Scientist: The target is a DUF6894 domain-containing protein from Aurantimonas aggregata: MARYYFDIDDNGVRFHDEDGIECETLDGVREAAIDALPRMACDALPDGDHHVISISVRDQTDKPVFHASLTLDAGWHSPENCIAAADSATRRTGGAAAQIEPHVETEDLPRTVL

The starting antibody Fv, numbered sequentially along each chain, is: VH: QVQLQQSGPELVRPGASVKMSCKASGYLFRGLFMHWVKQRPGQALEWIGMIILSIGTTTLNQKFRGKATLNVDKSSNTAYMQLSSLTSEDSAVYYCARKYLGAIYWGQGTTLTVSS VL: DIQMTQSPASLSASVGETVTITCRASENINKLLTWYQQKQGKSPQLLVYNANRLGEGVPSRFSGSGSGTQFSLKINSLQPEDFGGYFCQHDYNFRWTFGGGTKLEVK

Co-folded model of the target and the binder:
């Protein structure tokens, strides 16, 4: 059992956990942090085409031990502009993911919003 | 829709403790945060604190530290608040509330009467 | 904590009039402000969230505006059912603060 502190960032709005909770295992810490992301998305989304939510866990010495994030990155395509719109997606997700340029979405045209 | 169902009214004596509950309906609406709010008759609402439902960590209004304790049972999707060392100033309606898709949803309230 | 200053504390008006209630936040809360109606003995009823988004089923005579630190609720063409309590609330920093309330009474 050790005490861990779960800081939350919802698109720049921050919660600093001053109280923390006792956790039995590091795997339990990981599970708690990851499980919170879909719940936070359900609370906060939709909110525009670009939204980043994250959880950072600190130990009792204030050292970071775990980090998880969830990114919404959305945009329109047109038949002529599909490639250009897709290239702008996914500029930031955790550090390593910043090197990924997923060129993925096509065919979502505004006129089909019903 | 998100619905929050609170436990029934409580009549207690000064010095006692009370525990009240707030249950969110439906698996799909299990959110991250649950807030608790106090309202005395004819008074403005006061924020008591918040619990992070999936984690269990809390933050309290300083005014309620030592008075209120927030807990959650994740298996039943039920949040709890315990109030200790009750006095007549604790007589109020207590609400749970949570944000969902930007909007805020409220329970029906639990009336607490502390009578000497 | 962020303070919410709501005005006026009470307001008298007639059916058909237009009224405006204001809230000021002590710090920037972006658009994270909610307006409520509360009838005596009832839980708060959401009117407007995110400063200017109308709640489900809320009549269009209600509207909200503002951002940052200055916010308003406007009620056009008051109806008899609109008399009662009104208050604002922010949820900007996961710590909520409520305005002091406005009692809207029939003249």
């Amino acid at each position: 059992m050790a005490r861990y502190y779960f800081d939350i960032d919802d698109n720049g709005v921050r919660f600093h956990d001053e109280d923390g909770i006792e956790c039995e295992t590091l795997d339990g810490v990981r599970e708690a942090a990851i499980d919170a992301l879909p719940r936070m998305a359900c609370d906060a989304l939709p909110d525009g085409d670009h939204h980043v939510i994250s959880i950072s866990v600190r130990d009792q010495t204030d050292k970071p031990v775990f980090h998880a994030s969830l990114t919404l990155d959305a945009g329109w395509h047109s038949p002529e502009n599909c490639i250009a719109a897709a290239d702008s997606a996914t500029r930031r997700t955790g550090g390593a993911a910043a090197q990924i340029e997923p060129h993925v979405e096509t065919e979502d045209l505004p006129r089909t919003v019903l | 829709q998100v619905q929050l169902q609170q436990s029934g009214p409580e009549l207690v004596r000064p010095g006692a403790s009370v525990k009240m509950s707030c249950k969110a309906s439906g698996y799909l609406f299990r959110g991250l945060f649950m807030h608790w709010v106090k309202q005395r008759p004819g008074q403005a609402l006061e924020w008591i604190g918040m619990i992070i439902l999936s984690i269990g960590t809390t933050t309290l209004n300083q005014k309620f530290r030592g008075k209120a304790t927030l807990n959650v049972d994740k298996s039943s999707n039920t949040a709890y608040m315990q109030l200790s060392s009750l006095t007549s100033e604790d007589s109020a309606v207590y609400y749970c509330a949570r944000k969902y898709l930007g909007a805020i949803y409220w329970g029906q309230g639990t009336t607490l009467t502390v009578s000497s | 904590d962020i303070q919410m200053t709501q005005s006026p504390a009470s307001l008298s008006a007639s059916v058909g009039e237009t009224v405006t209630i204001t809230c000021r936040a002590s710090e920037n809360i972006n658009k994270l402000l909610t307006w409520y109606q509360q009838k005596q003995g009832k839980s708060p009823q959401l009117l407007v969230y995110n400063a200017n988004r109308l709640g489900e089923g809320v009549p269009s005579r209600f509207s909200g505006s503002g951002s940052g630190t200055q916010f308003s609720l406007k009620i056009n063409s008051l109806q008899p059912e609109d008399f009662g309590g009104y208050f604002c609330q922010h949820d900007y920093n996961f710590r909520w603060t409520f305005g002091g309330g406005t009692k809207l009474e029939v003249k």

Colleague: Every structure and binding outcome here is a computed prediction, not a measurement.

Scientist: The first trial is heavy-chain Ile55Leu + Leu101Ile. Ile55 in CDR-H2 rests against target Phe6 and Ile21, and Leu101 in CDR-H3 forms a backbone hydrogen bond with target Asp43. Does the pair hurt binding?

Colleague: No, predicted binding is essentially unchanged, so the starting design stays. Leu55 adds target Ala32, while Ile101 trades its hydrogen bond for contact with target Ala44 and Asp47. These gains and losses may cancel.

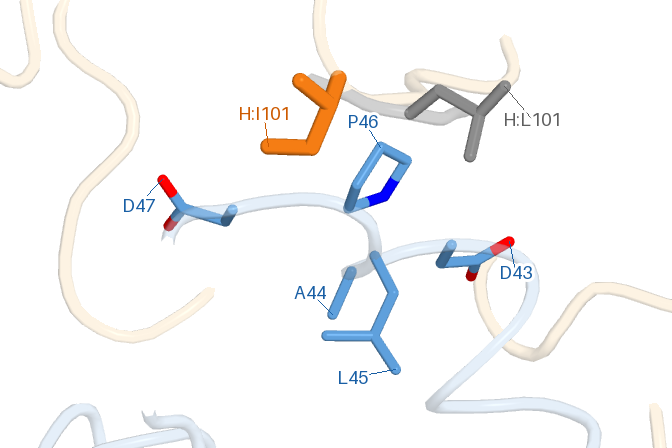
Heavy-chain Leu101Ile near target Asp43, Ala44 and Asp47, with the old side chain gray, the new one orange and target residues blue. Throughout, dashed lines are the polar contacts of just the one model drawn; a bond that most other predictions lack is treated as absent in the text.

Scientist: In heavy-chain CDR-H1, Arg30 sits near the like-charged target Arg39, and Gly31 grazes target Arg39 and Asp43. If I introduce Arg30Gln + Gly31Ala, does binding go down?

Colleague: No, it is predicted to hold steady. Both new residues only brush the target. Removing the charge repulsion may offset the hydrogen bonds to target Asp43 lost by heavy-chain Leu32, Leu101 and Gly102.

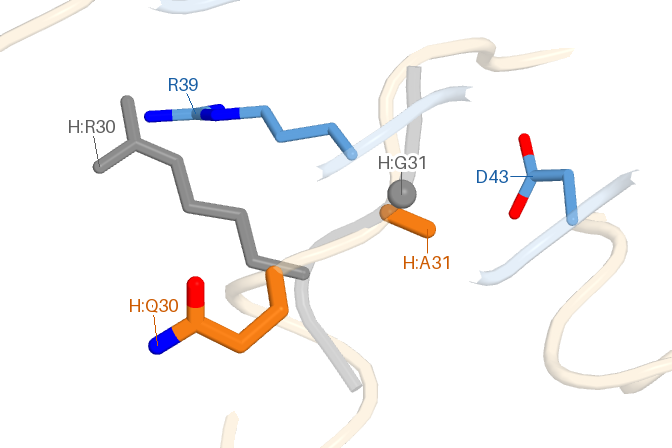
Heavy-chain Arg30Gln + Gly31Ala beside target Arg39 and Asp43.

Scientist: What is the net effect of heavy-chain Arg30Leu + Thr58Pro? Arg30 again lies by target Arg39, and Thr58 in CDR-H2 just reaches target Asp19.

Colleague: A predicted net loss. Both new residues make only glancing contacts, and heavy-chain Thr57 loses its hydrogen bond and packing with target Asp17. Proline restricts the backbone and may displace that neighbor.

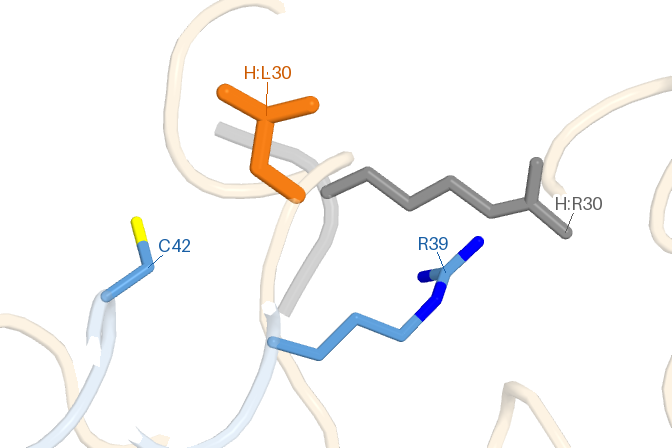
Heavy-chain Arg30Leu beside target Arg39 and Cys42.

Scientist: Heavy-chain Gly56 skims target Ile21, and light-chain Asn93 in CDR-L3 skims target Val13. Does Gly56Asp + Asn93Ser improve binding, or is it a liability?

Colleague: It's a large predicted liability. Their own contacts stay faint, but the antibody shifts, and heavy-chain Phe33 leaves target Ile8. CDR-H2 may need glycine's flexibility, or aspartate may be unwelcome near target Asp17 and Asp19.

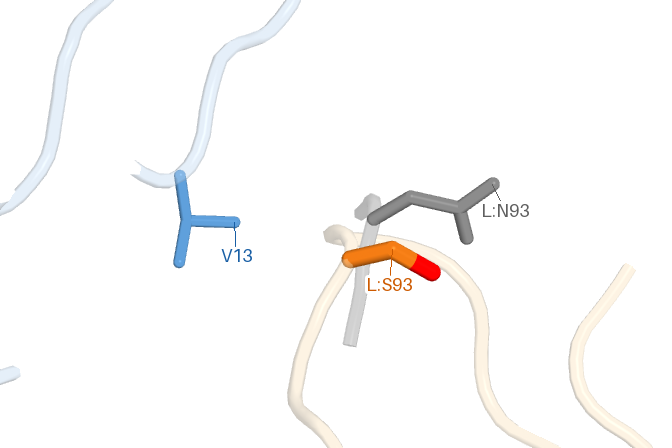
Light-chain Asn93Ser beside target Val13.

Scientist: Heavy-chain Ser54 lies against target Arg39, and light-chain Phe94 covers target Val13, Arg14 and Phe15. Does Ser54His + Phe94Met weaken or strengthen binding?

Colleague: Neither, by the prediction. His54 fits along the target helix, hydrogen bonding to Arg39 and the Ala32 backbone. Of the three strand contacts, Met94 keeps only target Phe15, so a gain on the helix may mask a loss there.

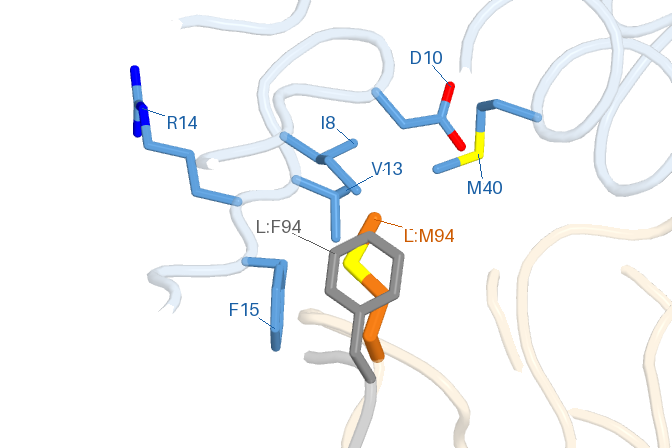
Light-chain Phe94Met near target Val13, Arg14 and Phe15.

Scientist: Heavy-chain Gly31 grazes target Arg39 and Asp43, and heavy-chain Gly102 bonds backbone to backbone with that aspartate. True or false: Gly31Asn + Gly102Leu strengthens binding.

Colleague: False; predicted binding is far weaker. No reliable bound arrangement emerges, so contacts can't explain it. Replacing both glycines may crowd the loops around target Asp43.

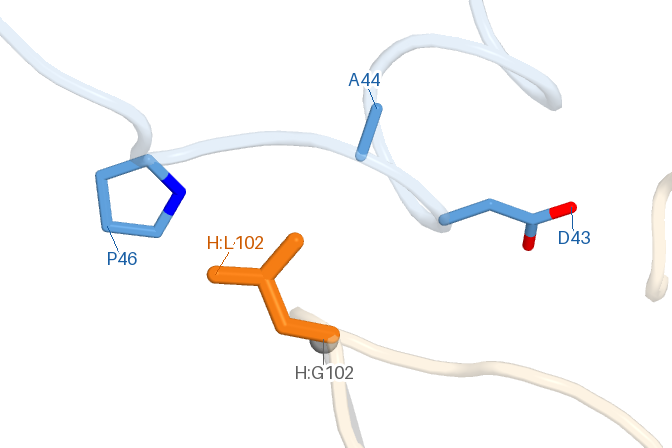
Heavy-chain Gly102Leu laid onto the earlier design's pose, near target Asp43, Ala44 and Pro46.

Scientist: Does heavy-chain Arg30Lys + Leu101Arg hurt binding? Arg30 faces target Arg39, and Leu101 has its backbone bond to target Asp43.

Colleague: No, it is predicted to help, and this becomes the best design so far. Lys30 only brushes target Arg39 and Cys42. Arg101 makes backbone bonds to both target Cys42 and Asp43 and lies against Pro46. Less repulsion and a better anchored CDR-H3 could both contribute.

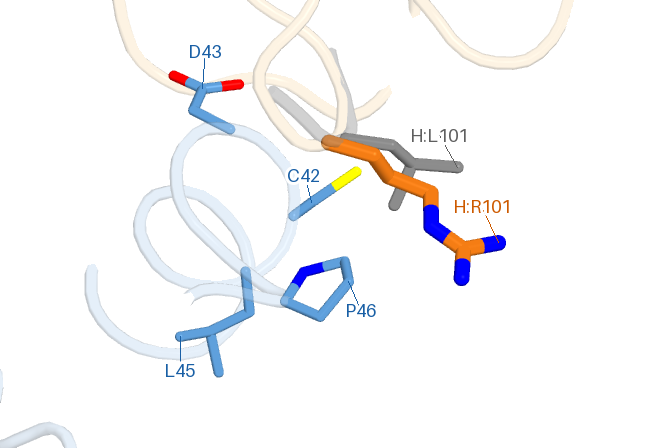
Heavy-chain Leu101Arg with target Cys42, Asp43 and Pro46.

Scientist: Keeping those two, if I introduce heavy-chain Gly102Leu + light-chain Tyr92Ala, does binding go down? Gly102 bonds to the backbone of target Asp43, and Tyr92 leans on target Val13.

Colleague: Yes, it drops in the prediction. Leu102 keeps the bond and adds target Ala44 and Asp47, but Ala92 has no lasting contact, and heavy-chain Thr59 leaves target Phe15. Less coverage of that strand may be the cost, though leucine at 102 has now appeared in two weaker designs.

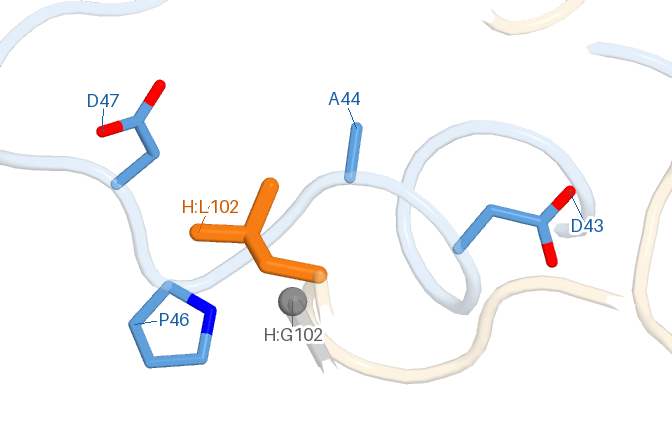
Heavy-chain Gly102Leu near target Asp43, Ala44 and Asp47.

Scientist: In heavy-chain CDR-H3, Lys99 rests on target Asp43, and Arg101 engages target Cys42, Asp43 and Pro46. What is the net effect of Lys99Arg + Arg101Tyr?

Colleague: A predicted net loss. Arg99 forms a salt bridge with target Asp10, and Tyr101 contacts target Cys42 and Leu45. However, both Tyr101 and heavy-chain Gly102 lack the earlier backbone bonds to target Asp43, which the salt bridge apparently cannot make up for.

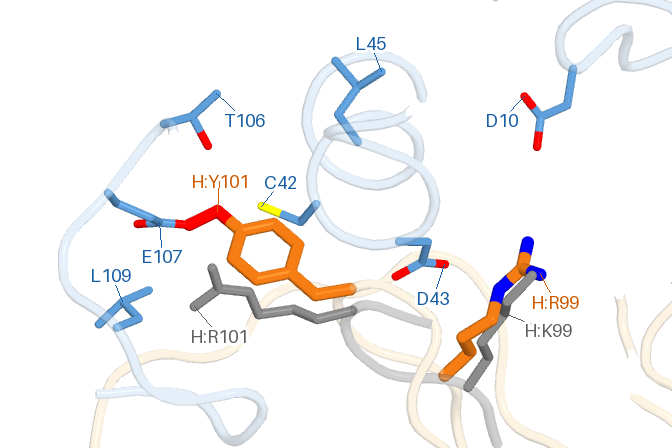
Heavy-chain Lys99Arg + Arg101Tyr with target Asp10, Cys42, Asp43 and Leu45.

Scientist: Heavy-chain Tyr100 sits on target Cys42, and light-chain Phe94 spans target Val13 to Phe15. Is Tyr100Glu + Phe94Val an improvement or a liability?

Colleague: A large liability, as modeled. Glu100 scarcely reaches target Cys42 and Asp43, and Val94 retains only target Phe15. Two broad rings are gone, and a negative charge near the aspartate probably adds to the penalty.

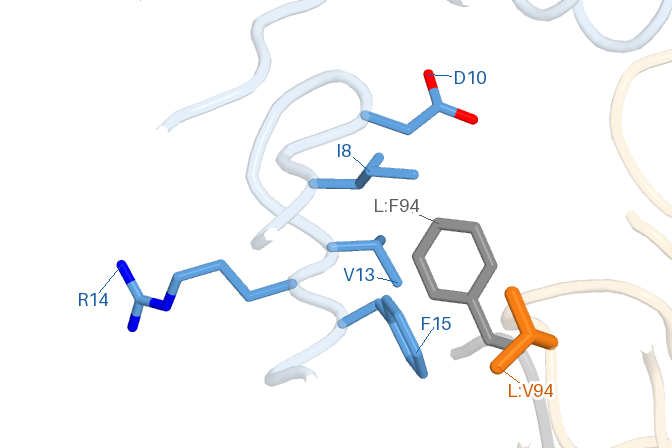
Light-chain Phe94Val near target Val13, Arg14 and Phe15.

Scientist: Does heavy-chain Gly31Glu + Ile55Tyr weaken or strengthen binding? Gly31 is at the edge of target Arg39 and Asp43, and Ile55 contacts target Phe6.

Colleague: It is predicted to weaken it. Tyr55 adds target Ile21 and Ala32, but Glu31 forms no salt bridge with target Arg39. Heavy-chain Leu32 and Thr57 lose their hydrogen bonds to target Asp43 and Asp17, respectively. The larger side chains may be pushing their neighbors out of place.

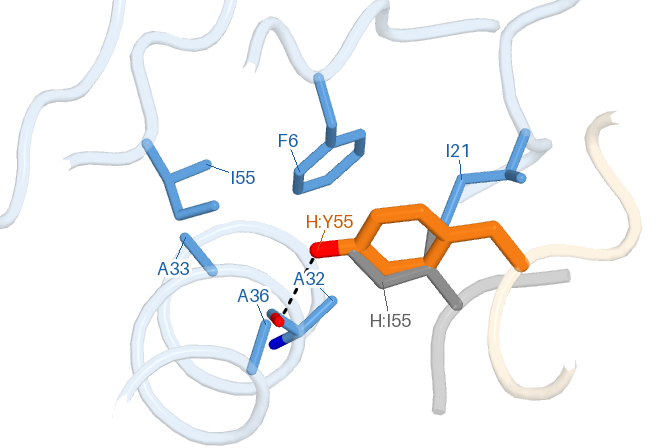
Heavy-chain Ile55Tyr with target Phe6, Ile21 and Ala32.

Scientist: Heavy-chain Leu32 lies on target Ala36, Arg39 and Met40, with a backbone-mediated bond to Asp43. Light-chain Phe94 covers target Val13 to Phe15. True or false: Leu32Asn + Phe94Tyr strengthens binding.

Colleague: True, predicted binding improves, making this the best design so far. Asn32 keeps all but target Ala36, which heavy-chain Ser54 picks up, and Tyr94 keeps the strand contacts. More polar side chains may suit these partly charged surroundings, but the contacts don't clearly explain the gain, especially as heavy-chain Gly102 loses its bond to target Asp43.

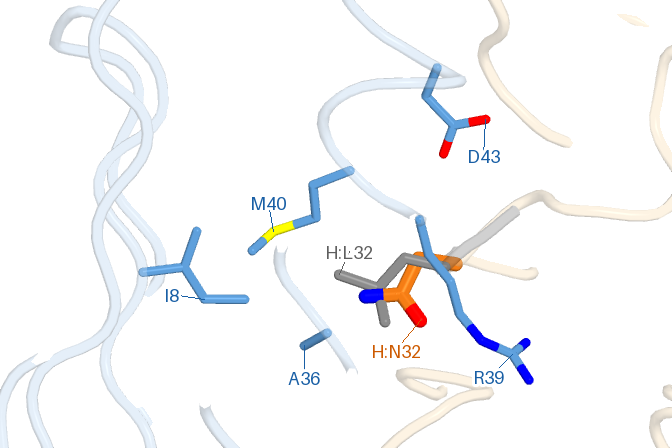
Heavy-chain Leu32Asn with target Ala36, Arg39, Met40 and Asp43.

Scientist: With that pair carried forward, heavy-chain Tyr100 only grazes target Cys42 and Asp43, while light-chain Tyr94 covers the strand from target Val13 to Phe15. Does Tyr100Phe + Tyr94Gly hurt binding?

Colleague: Yes, predicted binding suffers badly. Phe100 rests on target Asp43, but Gly94 loses the strand entirely and the antibody shifts. Removing the whole ring at 94 seems likelier to matter than removing a hydroxyl at 100.

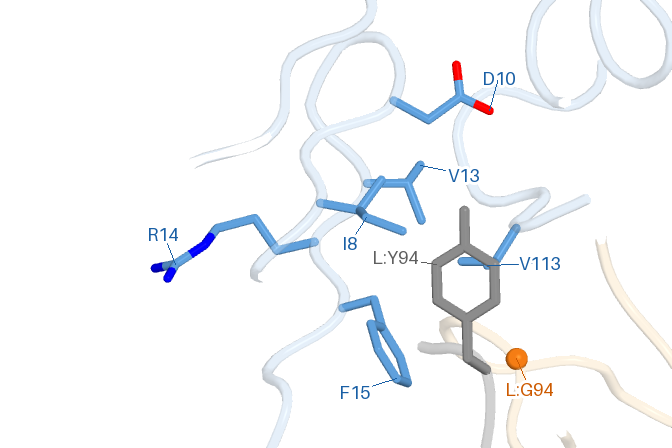
Light-chain Tyr94Gly with target Val13, Arg14, Phe15 and Val113.

Scientist: If I introduce heavy-chain Asn32Pro + light-chain Tyr94Phe, does binding go down? Asn32 contacts target Arg39, Met40 and Asp43, and Tyr94 has its three strand contacts.

Colleague: No, it is expected to hold steady. Pro32 cannot donate a backbone hydrogen bond but still fits against the same residues. Phe94 keeps the strand and adds target Ile8, suggesting that the ring matters more than its hydroxyl.

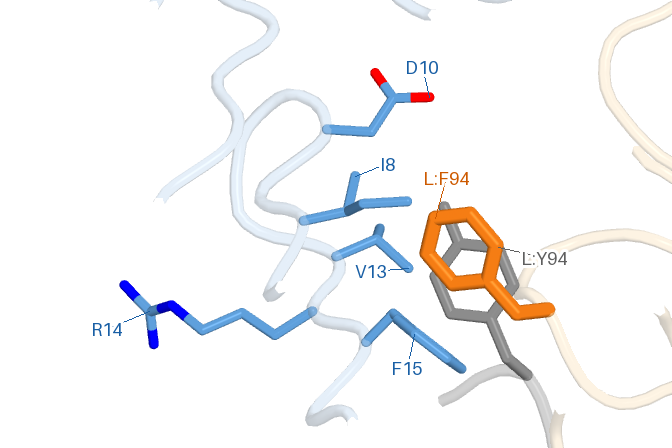
Light-chain Tyr94Phe with target Ile8, Val13, Arg14 and Phe15.

Scientist: Heavy-chain Lys30 brushes target Arg39 and Cys42, and heavy-chain Ile55 now contacts target Phe6 and Ala36. What is the net effect of Lys30Gly + Ile55Met?

Colleague: A net loss in predicted binding. Gly30 hardly reaches the target, Met55 keeps only target Phe6, and heavy-chain Arg65 in the framework loses its salt bridge to target Asp19. Both replacements add flexibility, which may loosen the fit.

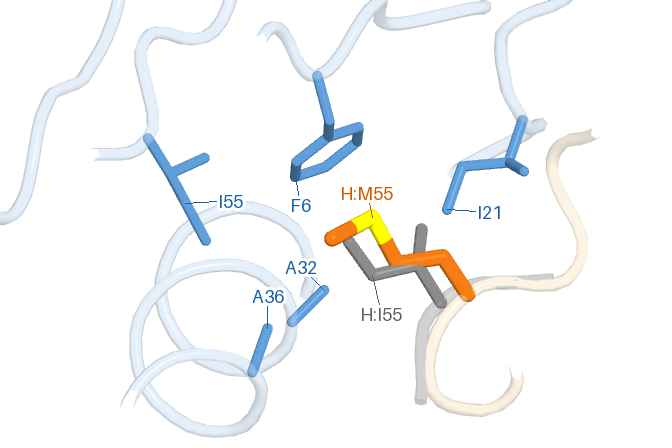
Heavy-chain Ile55Met near target Phe6 and Ala36.

Scientist: Does heavy-chain Leu53Asn + Ile55Leu improve binding, or is it a liability? Leu53 skims target Arg39, and Ile55 again contacts target Phe6 and Ala36.

Colleague: It's a predicted liability. Leu55 adds target Ala32 and Asn53 stays peripheral. Despite new hydrogen bonds elsewhere, heavy-chain Phe33, Ser54 and Arg65 lose target Ile8, Arg39 and Asp19, respectively. Leu55 was tolerated in an earlier pairing, so Leu53 may be supporting the loop's shape.

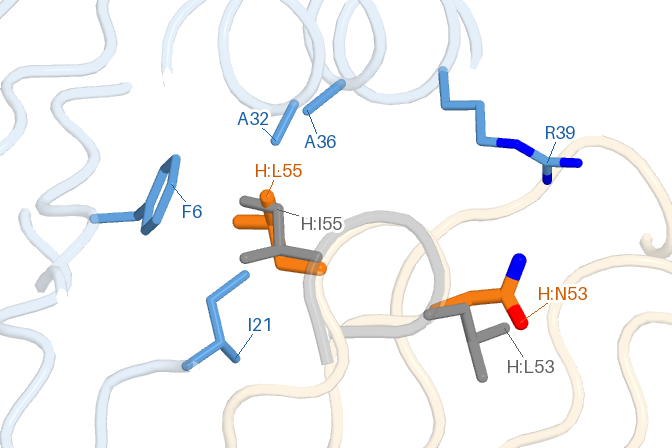
Heavy-chain Leu53Asn + Ile55Leu with target Phe6, Ala32, Ala36 and Arg39.

Scientist: Heavy-chain Leu53 skims target Arg39, and light-chain Tyr92 now only grazes target Val13. Does Leu53Arg + Tyr92Leu weaken or strengthen binding?

Colleague: The prediction is that it weakens. Arg53 puts positive charge beside target Arg39, and Leu92 finds no stable contact. Heavy-chain Phe33 and Ser54 again lose their packing, so disturbed loop shape may compound the repulsion.

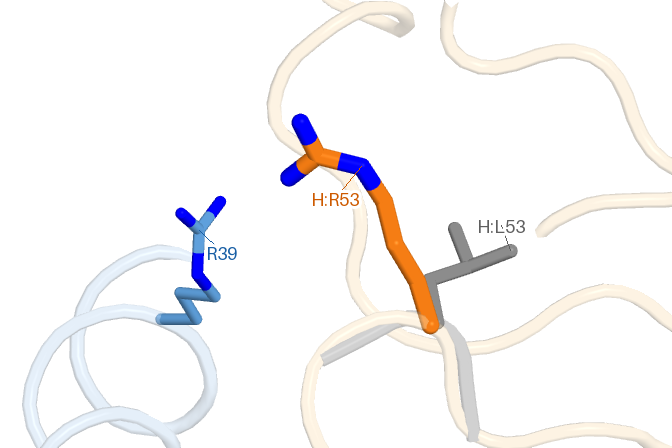
Heavy-chain Leu53Arg beside target Arg39.

Scientist: Heavy-chain Tyr100 grazes target Cys42 and Asp43, while heavy-chain Arg101 bonds to the backbone of target Asp43 and Leu45. True or false: Tyr100Trp + Arg101Lys strengthens binding.

Colleague: False; predicted binding is essentially unchanged. Trp100 sits more fully on target Cys42 and Asp43, and Lys101 bonds to the backbone of target Cys42, Asp43 and Leu45. An aromatic followed by a long, positive side chain seems to serve in either form.

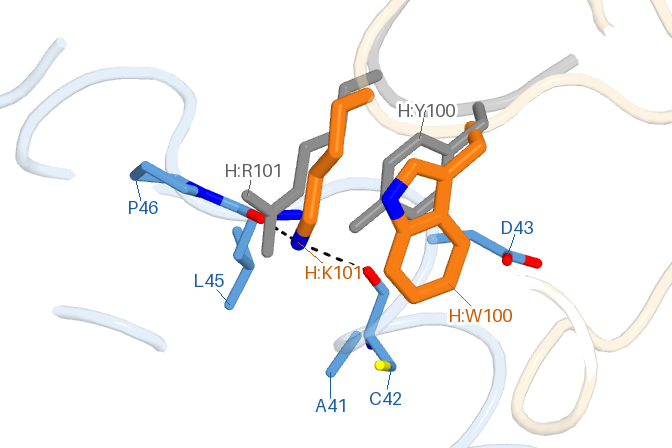
Heavy-chain Tyr100Trp + Arg101Lys with target Cys42, Asp43 and Leu45.

Scientist: Which design is best overall?

Colleague: The one with heavy-chain Arg30Lys + Leu32Asn + Leu101Arg and light-chain Phe94Tyr. It is predicted to bind far better than the start, with moderate confidence in the modeled interface. Its sequence is: VH: QVQLQQSGPELVRPGASVKMSCKASGYLFKGNFMHWVKQRPGQALEWIGMIILSIGTTTLNQKFRGKATLNVDKSSNTAYMQLSSLTSEDSAVYYCARKYRGAIYWGQGTTLTVSS VL: DIQMTQSPASLSASVGETVTITCRASENINKLLTWYQQKQGKSPQLLVYNANRLGEGVPSRFSGSGSGTQFSLKINSLQPEDFGGYFCQHDYNYRWTFGGGTKLEVK

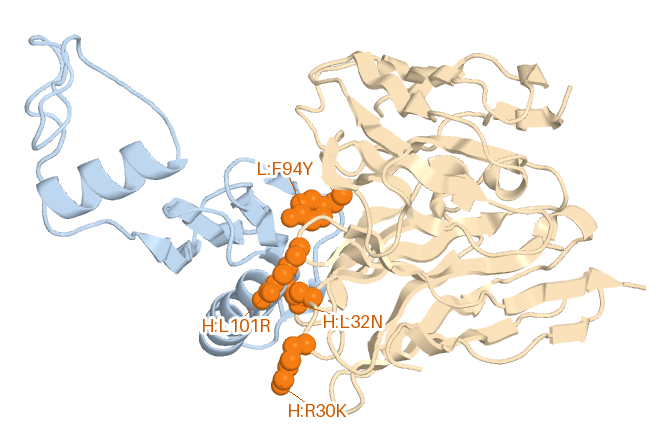
The final complex, with the target pale blue, the antibody pale orange and side chains that differ from the start as orange spheres.

Scientist: What does this target want from a binder?

Colleague: Replacements came in pairs, so individual preferences are inferences. The predictions favor an aromatic ring at light-chain 94 over target Val13 to Phe15, with heavy-chain Met50, Ile52 and Thr59 also covering Phe15. Heavy-chain Phe33 and Ile55 supply hydrophobic contact with target Ile8, Met40, Phe6 and Ala36, while heavy-chain Thr57 and Arg65 give polar partners to target Asp17 and Asp19.

Along the target helix, they favor a compact asparagine or proline at heavy-chain 32. At its end, they favor an aromatic at heavy-chain 100 and arginine or lysine at 101, bonding to the target backbone around Asp43 and Leu45.

They disfavor small side chains at light-chain 94, arginine close to target Arg39, acidic residues at heavy-chain 31, 56 or 100, and proline at heavy-chain 58. They also favor keeping light-chain Tyr92 and heavy-chain Leu53, Gly56 and Gly102, even though these make little side-chain contact with the target.